Designing a nanobody against a Chryseobacterium OmpA-like domain

The starting design is a nanobody that sits across a helix and a neighbouring loop of an OmpA-like domain-containing protein from Chryseobacterium ginsenosidimutans. All structures and binding outcomes here are computer predictions, not measurements.

Target: MNVGEASQIASLAKGIDKKDPTLLDKEKWFTIENLYFETDSEKLKPGSEAQLDNIAKLLTAYPTLKLKLGGYTDNTGNEESNKTLSNLRAQSAKLYLMNLGIAADRIEAEGYGSQFPVCAENDTDECKAQNRRIAVRVLSW

Starting design: QVQLQESGGGLVQAGGSLRLSCAASGNILSISAVGWYRQAPGKEREFVAAIFSRGGTLYADSVKGRFTISRDNAKNTVYLQMNSLKPEDTAVYYCASTSVPYWGQGTQVTVSS

Co-folded model of the target and the binder:
Amino acid sequence: MNVGEASQIASLAKGIDKKDPTLLDKEKWFTIENLYFETDSEKLKPGSEAQLDNIAKLLTAYPTLKLKLGGYTDNTGNEESNKTLSNLRAQSAKLYLMNLGIAADRIEAEGYGSQFPVCAENDTDECKAQNRRIAVRVLSW
Amino acid sequence: QVQLQESGGGLVQAGGSLRLSCAASGNILSISAVGWYRQAPGKEREFVAAIFSRGGTLYADSVKGRFTISRDNAKNTVYLQMNSLKPEDTAVYYCASTSVPYWGQGTQVTVSS
């Protein structure tokens, strides 16, 4: 039994190990949980890198795996600014993986701003926190 | 509060070079990262390159090996050196940061064949 492995990244890893073909669905995204950024910054808060380290291990274990990182914001602020913020955060996560040795051509990154909320109300701090995220999907393996 | 202003665009023949500038109105070290983006008519804005506060850089696959992003802290400016330009590089180029909440006017780059 996987201790402490209820995360969406753990589910992604199981799907890759089983070669689950539904992972190639362009709408199948996995949130990188507990990934937090400094205010108005692409810099990760200390201690929030664990799931990126797990993604790097996954990419290392499966050398043909290619992933896409999507950045998202809550609904506060200007939409074009939100696309920029989310893009630079997704690119920062890509840079982190590259610094761990992952080739750049295995990671795509894009910012989506506030376009695809996972929590539709977006009017409470809890809902906004869920929408401020980086998610990952499989491009190929 | 830092503001960013793009300049350096123009008309250039395919194979030529241009250097774009992203000038900060305040201390650029207070900006966490600066990215260059571009938008061609009728297309979505796309990522071109970024330079991060600790000096790491990233490039879109379409520009890798041809474009170089750099920062001059003394001049409060980020540069995008664009070499071996192609007609596909024609776009309005914008710089932006996580710390700056808006797009500027951009600078037009036009590459003729």
């Amino acid at each position: 039994m996987n201790v402490g492995e209820a995360s969406q990244i753990a589910s992604l890893a199981k799907g890759i190990d089983k070669k689950d073909p539904t992972l190639l669905d362009k709408e199948k995204w996995f949130t990188i949980e507990n990934l937090y950024f400094e205010t108005d910054s692409e810099k990760l808060k200390p201690g929030s890198e664990a799931q990126l380290d797990n993604i790097a291990k996954l990419l290392t274990a499966y050398p043909t795996l290619k992933l896409k990182l999507g950045g998202y914001t809550d609904n506060t602020g200007n939409e074009e600014s939100n696309k920029t913020l989310s893009n630079l955060r997704a690119q920062s996560a890509k840079l982190y993986l590259m610094n761990l040795g992952i080739a750049a051509d295995r990671i795509e990154a894009e910012g989506y701003g506030s376009q695809f909320p996972v929590c539709a109300e977006n009017d409470t701090d809890e809902c906004k926190a869920q929408n401020r995220r980086i998610a990952v999907r499989v491009l190929s393996w | 509060q830092v503001q960013l202003q793009e300049s350096g665009g123009g008309l250039v023949q395919a194979g030529g070079s241009l250097r774009l500038s992203c000038a900060a109105s305040g201390n650029i070290l207070s900006i966490s990262a600066v990215g260059w983006y571009r938008q061609a008519p009728g297309k979505e804005r796309e990522f071109v390159a970024a330079i991060f506060s600790r000096g790491g850089t990233l490039y879109a696959d379409s520009v890798k090996g041809r474009f170089t992003i750099s920062r001059d802290n003394a001049k409060n400016t980020v540069y995008l050196q664009m070499n071996s330009l192609k007609p596909e590089d024609t776009a309005v180029y914008y710089c932006a940061s996580t710390s700056v909440p808006y797009w500027g006017q951009g600078t037009q780059v036009t590459v003729s064949s």

Numbering runs sequentially along each chain, without an antibody scheme. The binder's framework residues Tyr37, Arg45, Phe47 and Trp103 meet the target helix from Glu80 to Gln91. Its CDR2 loop lies farther along, around Leu95, while CDR1 and CDR3 reach the target loop Asp40–Lys43. Each candidate changes the parent, meaning the best design so far.

1. Problem: The binder's Ser99, in CDR3, hydrogen-bonds to the backbone of target Asp40. Is S99N predicted to outperform the parent at binding? Solution: No, it underperforms. No reliable pose emerges; perhaps the short amide fits poorly against this loop.

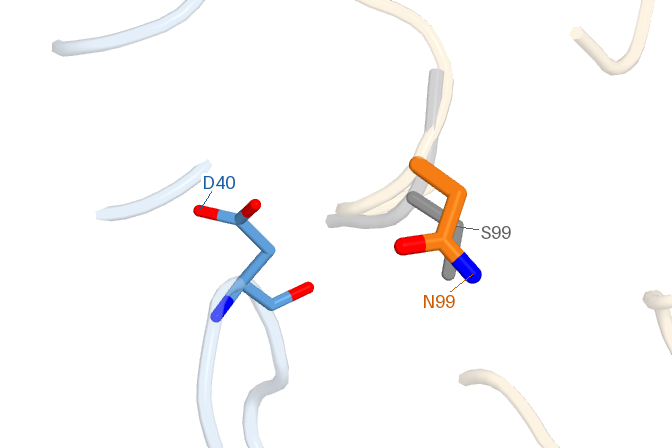
S99N beside target Asp40, with the old side chain gray, the new one orange and target residues blue. The close-ups each come from a single predicted structure, whose polar contacts are dashed; the text counts only contacts that most of the models share.

2. Problem: In CDR2, Phe52 rests on target Glu42, Gln91, Ser92 and Leu95, and Leu58 on Gln91, Lys94, Leu95 and Met98. Does F52Y+L58M enhance predicted binding? Solution: No, it diminishes it, leaving the pose uncertain. An added hydroxyl or a more flexible chain could disturb the packing, but neither change is isolated.

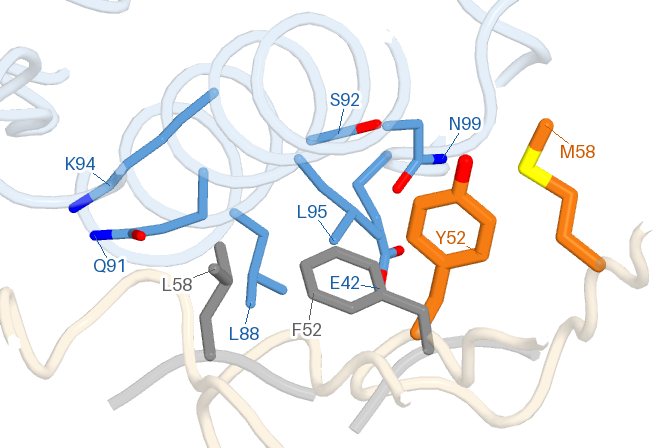
F52Y+L58M with nearby target residues including Glu42, Gln91, Lys94 and Leu95.

3. Problem: Binder Leu58 covers the target helix around Lys94 and Leu95. If L58R were the only difference, would predicted binding remain the same? Solution: No, it would decrease. The model finds no dependable placement. Arginine probably suits this partly oily patch poorly and may repel Lys94.

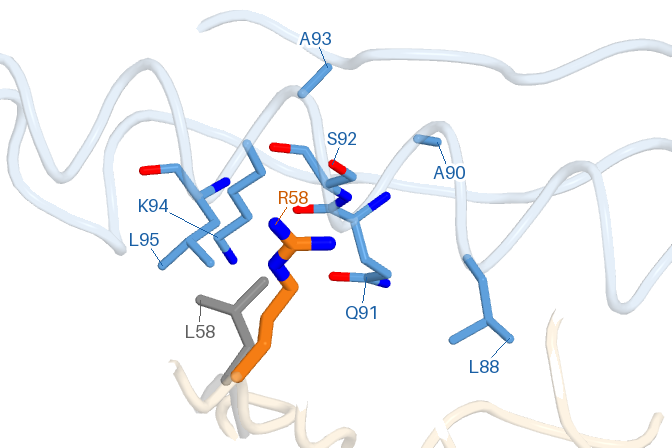
L58R laid onto the parent's pose, near target Gln91, Lys94 and Leu95.

4. Problem: Ala96, in CDR3, grazes target Thr84 and Leu88. Should A96Y outperform the parent? Solution: No, it is predicted to underperform. Its position on the target is unresolved, plausibly because the ring needs more room than the helix leaves.

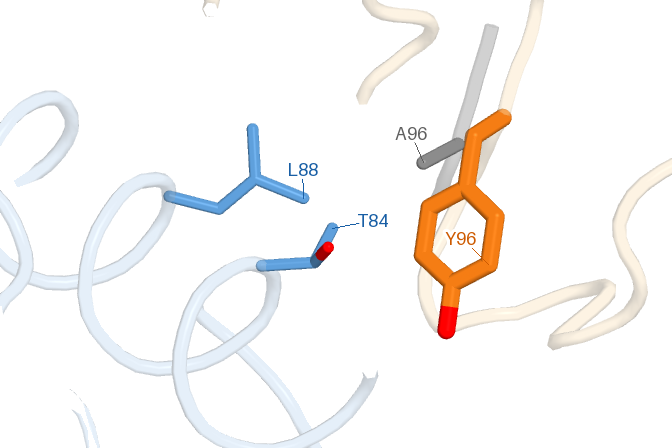
A96Y beside target Thr84 and Leu88.

5. Problem: Ala33, in CDR1, touches target Glu42 and hydrogen-bonds to it through the backbone; Leu58 lies against Leu95 and its neighbours. Is modelled binding enhanced by A33D+L58D? Solution: No, it is diminished, with no convincing pose. Asp33 might repel Glu42 and Asp58 removes a hydrophobic side chain, so either could be responsible.

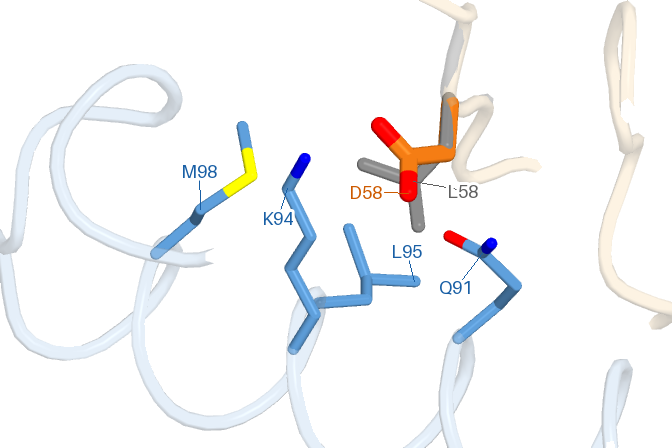
L58D laid onto the parent's pose, with target Gln91, Lys94, Leu95 and Met98.

6. Problem: Binder Ser99 still bonds to the backbone of target Asp40. With S99R alone, would predicted binding remain the same? Solution: No, it would increase, and this candidate becomes the parent. Arg99 only brushes Asp40, so contacts do not explain the gain. Attraction to the acidic loop is one possibility.

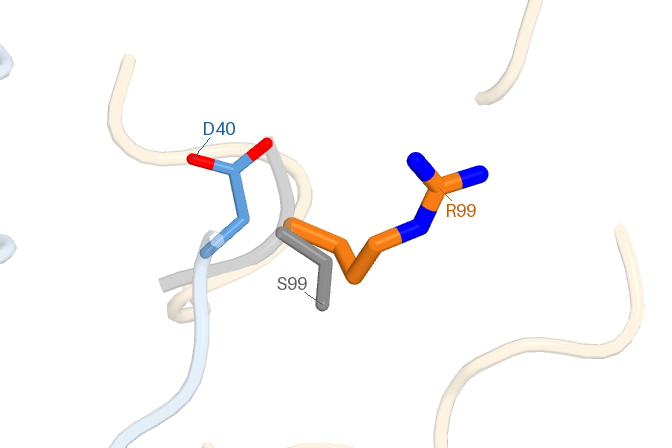
S99R beside target Asp40.

7. Problem: Binder Ala33 sits against target Glu42. Is A33I expected to outperform the parent? Solution: No, it underperforms by a wide margin. No trustworthy pose is found, which suggests that a branched side chain crowds this spot.

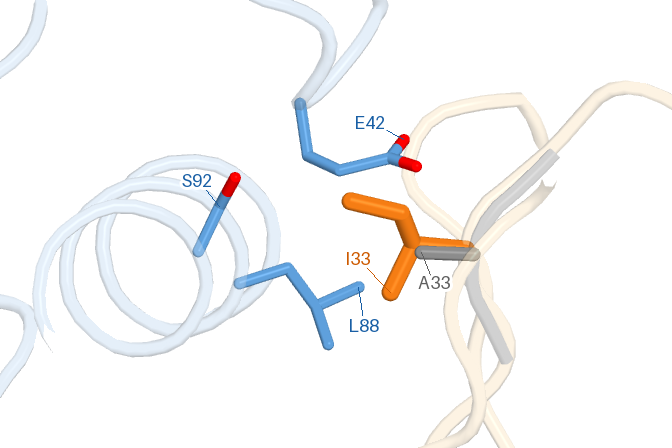
A33I laid onto the parent's pose, with target Glu42, Leu88 and Ser92.

8. Problem: The ring of binder Phe52 lies between target Glu42 and the helix at Gln91, Ser92 and Leu95. Does F52L enhance predicted binding? Solution: Yes, greatly, and it is carried forward. Leu52 keeps these contacts except Gln91. Binder Ser53 now meets target Lys43, while Leu58 leaves Met98. A smaller hydrophobic residue probably lets CDR2 settle closer to the target loop.

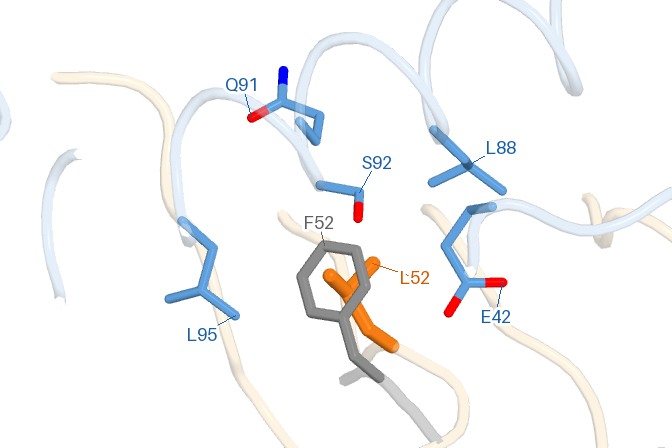
F52L among target Glu42, Leu88, Gln91, Ser92 and Leu95.

9. Problem: Ala50, in CDR2, makes only light contact with target Leu88. Would A50I leave predicted binding the same? Solution: No, it would decrease sharply. Ile50 presses on Leu88 and Gln91, and binder Leu58, Tyr102 and Trp103 gain contacts with target Met98, Ser81 and Thr84, respectively. However, Ser53 loses Lys43 and Leu58 loses Leu95. The extra bulk seems to prop CDR2 out of its seat.

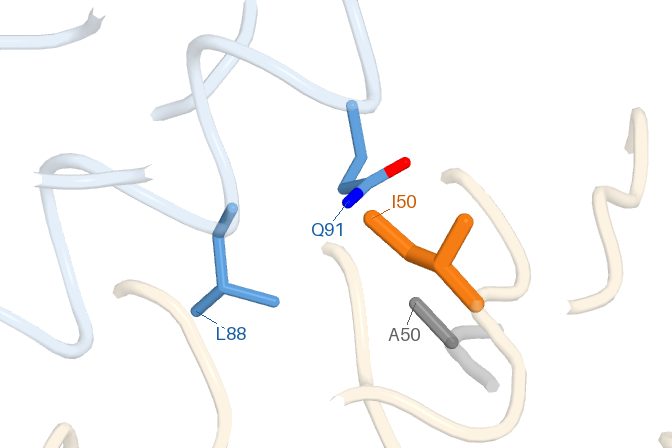
A50I beside target Leu88 and Gln91.

10. Problem: Binder Leu52 nestles against target Glu42, Ser92 and Leu95. Is L52N predicted to outperform the parent? Solution: No, it falls far behind and has no well-defined pose. Asparagine is similar in size but polar, so hydrophobic character likely matters here.

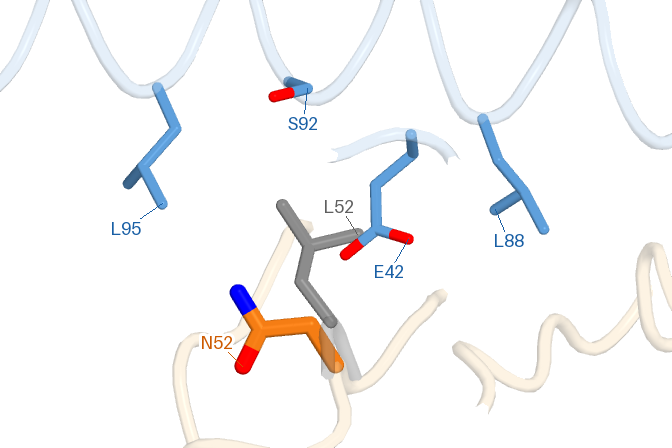
L52N laid onto the parent's pose, with target Glu42, Leu88, Ser92 and Leu95.

11. Problem: Ser53, in CDR2, hydrogen-bonds to target Glu42 through both backbone and side chain, and touches Lys43. Is computed binding enhanced by S53I? Solution: No, it is greatly diminished, and the placement is unreliable. Isoleucine lacks the hydroxyl that bonds to Glu42 and may also crowd the loop.

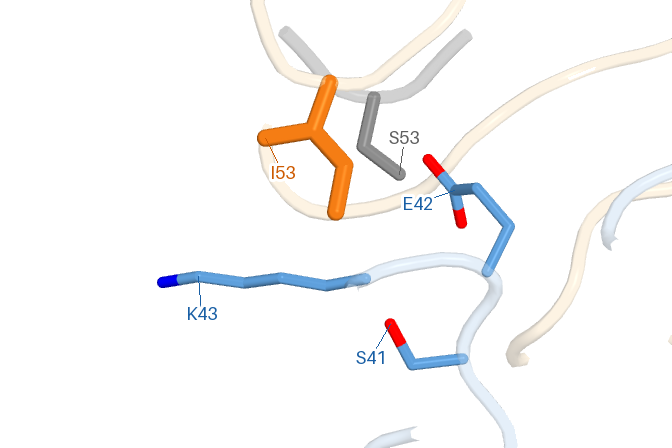
S53I beside target Ser41, Glu42 and Lys43.

12. Problem: Arg54, in CDR2, holds its positive charge near that of target Lys43. If R54Y were the only difference, would predicted binding remain the same? Solution: Yes, roughly, so the parent stays. Tyr54 leans on Lys43 and hydrogen-bonds to target Ser92, but Ser53 loses its Lys43 contact. Gains and losses may cancel.

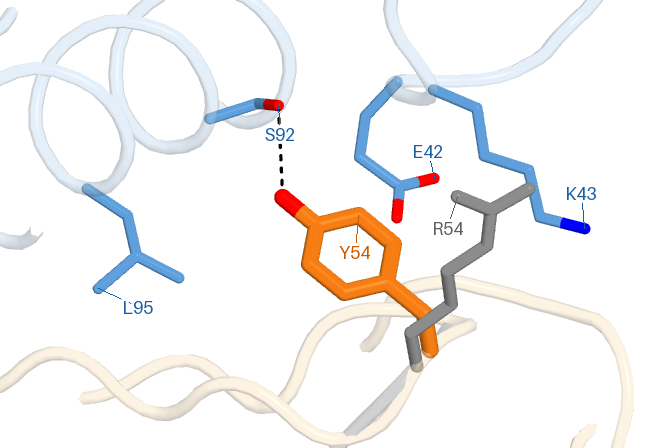
R54Y with target Glu42, Lys43, Ser92 and Leu95.

13. Problem: Gly35, in CDR1, skims target Leu88, and Pro101, in CDR3, rests on Ser81. Should G35V+P101Q outperform the parent? Solution: No, it is predicted to do far worse. The binder shifts: Val35 meets Thr84, Gln101 finds no stable partner, and Leu52 gains Leu88 and Gln91. Ala33 trades packing on Glu42 for a backbone hydrogen bond, Tyr37 loses its bond to Asn87, and Phe47 leaves Gln91. Either change could be unseating the framework.

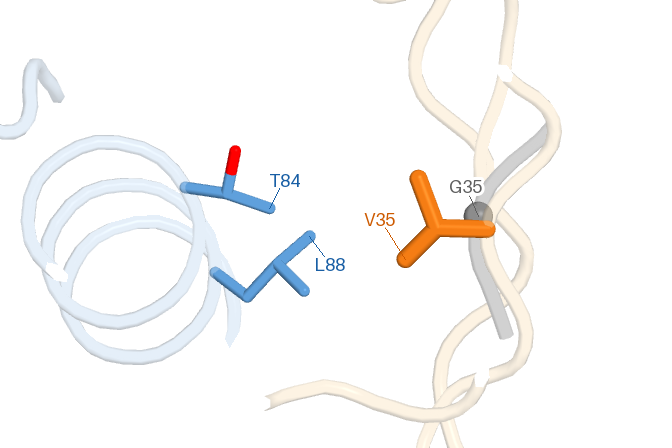
G35V with target Thr84 and Leu88, the parent laid onto the new pose.

14. Problem: Binder Gly35, with no side chain, lies just within reach of target Leu88. Does G35D enhance predicted binding? Solution: No, it diminishes it severely, and no credible pose remains. Added bulk and a charge next to leucine are both likely to be costly.

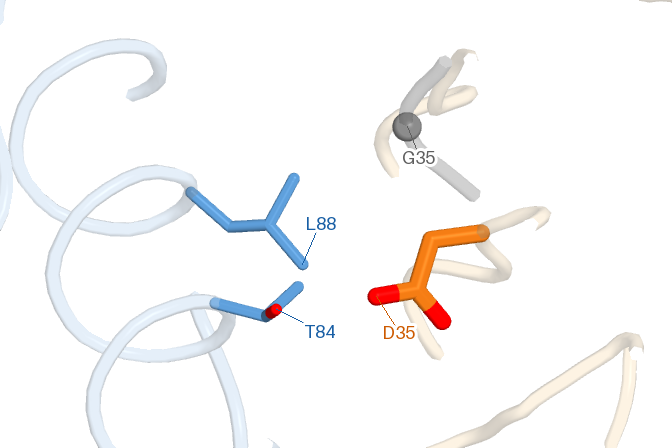
G35D beside target Thr84 and Leu88.

15. Problem: Ile31, in CDR1, has no lasting target contact, and Ser97, in CDR3, grazes target Thr84. With I31N+S97G, would predicted binding remain the same? Solution: No, it would increase, and both changes are kept. Asn31 also stays clear of the target, Gly97 lightly touches Thr84 and Leu88, and binder Ala33 gains Leu88. Trimming position 97 may allow a closer approach, though neither change can be credited alone.

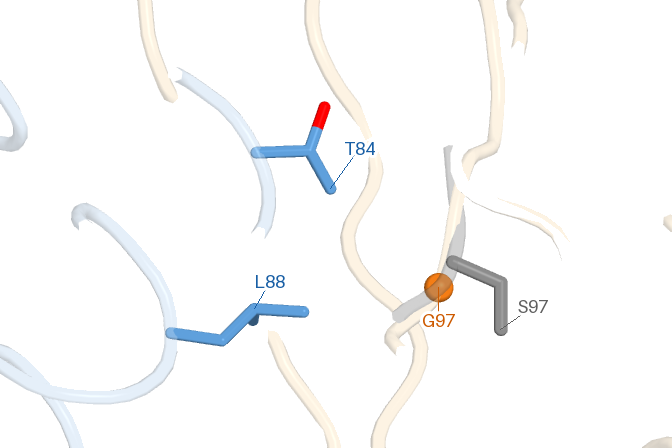
S97G beside target Thr84 and Leu88.

The best design carries I31N+F52L+S97G+S99R. It has a confidently modelled interface and is predicted to bind far better than the start.

Final design: QVQLQESGGGLVQAGGSLRLSCAASGNILSNSAVGWYRQAPGKEREFVAAILSRGGTLYADSVKGRFTISRDNAKNTVYLQMNSLKPEDTAVYYCAGTRVPYWGQGTQVTVSS

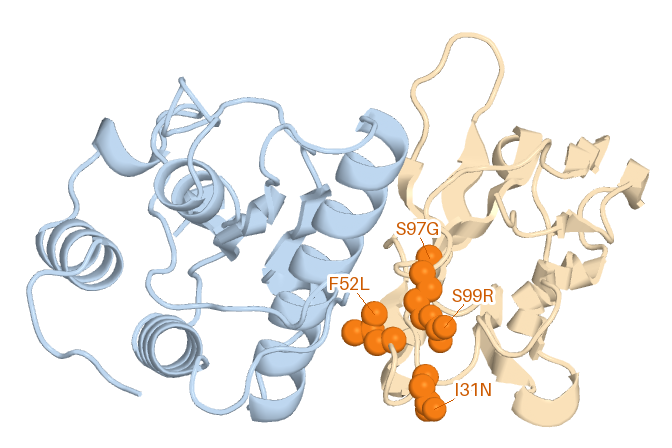
The final complex, with the target pale blue, the binder pale orange and the changed side chains as orange spheres.

What does this target want from a binder? The predictions favor a compact hydrophobic residue at binder position 52, between target Glu42 and Leu95, with Ser53 bonding to Glu42 and Leu58 covering Gln91, Lys94 and Leu95. They favor small residues at binder positions 33, 35, 50 and 96, facing target Leu88. Arginine is preferred at 99, and 54 accepts arginine or tyrosine. Asn31 and Gly97 are supported only as a pair.

The rest of the interface is retained, though none of it is varied singly. Binder Arg45 forms a salt bridge with target Glu80, Tyr37 and Trp103 hydrogen-bond to Asn87 and Thr84, Phe47 lies on Gln91, Pro101 on Ser81, and Thr98 on Ser41, Leu85 and Leu88.

The predictions argue against bulk or charge around target Leu88, polar residues at binder position 52, charge at 58, and giving up the hydroxyl at 53. New contacts are no guarantee of better predicted binding when they displace existing ones.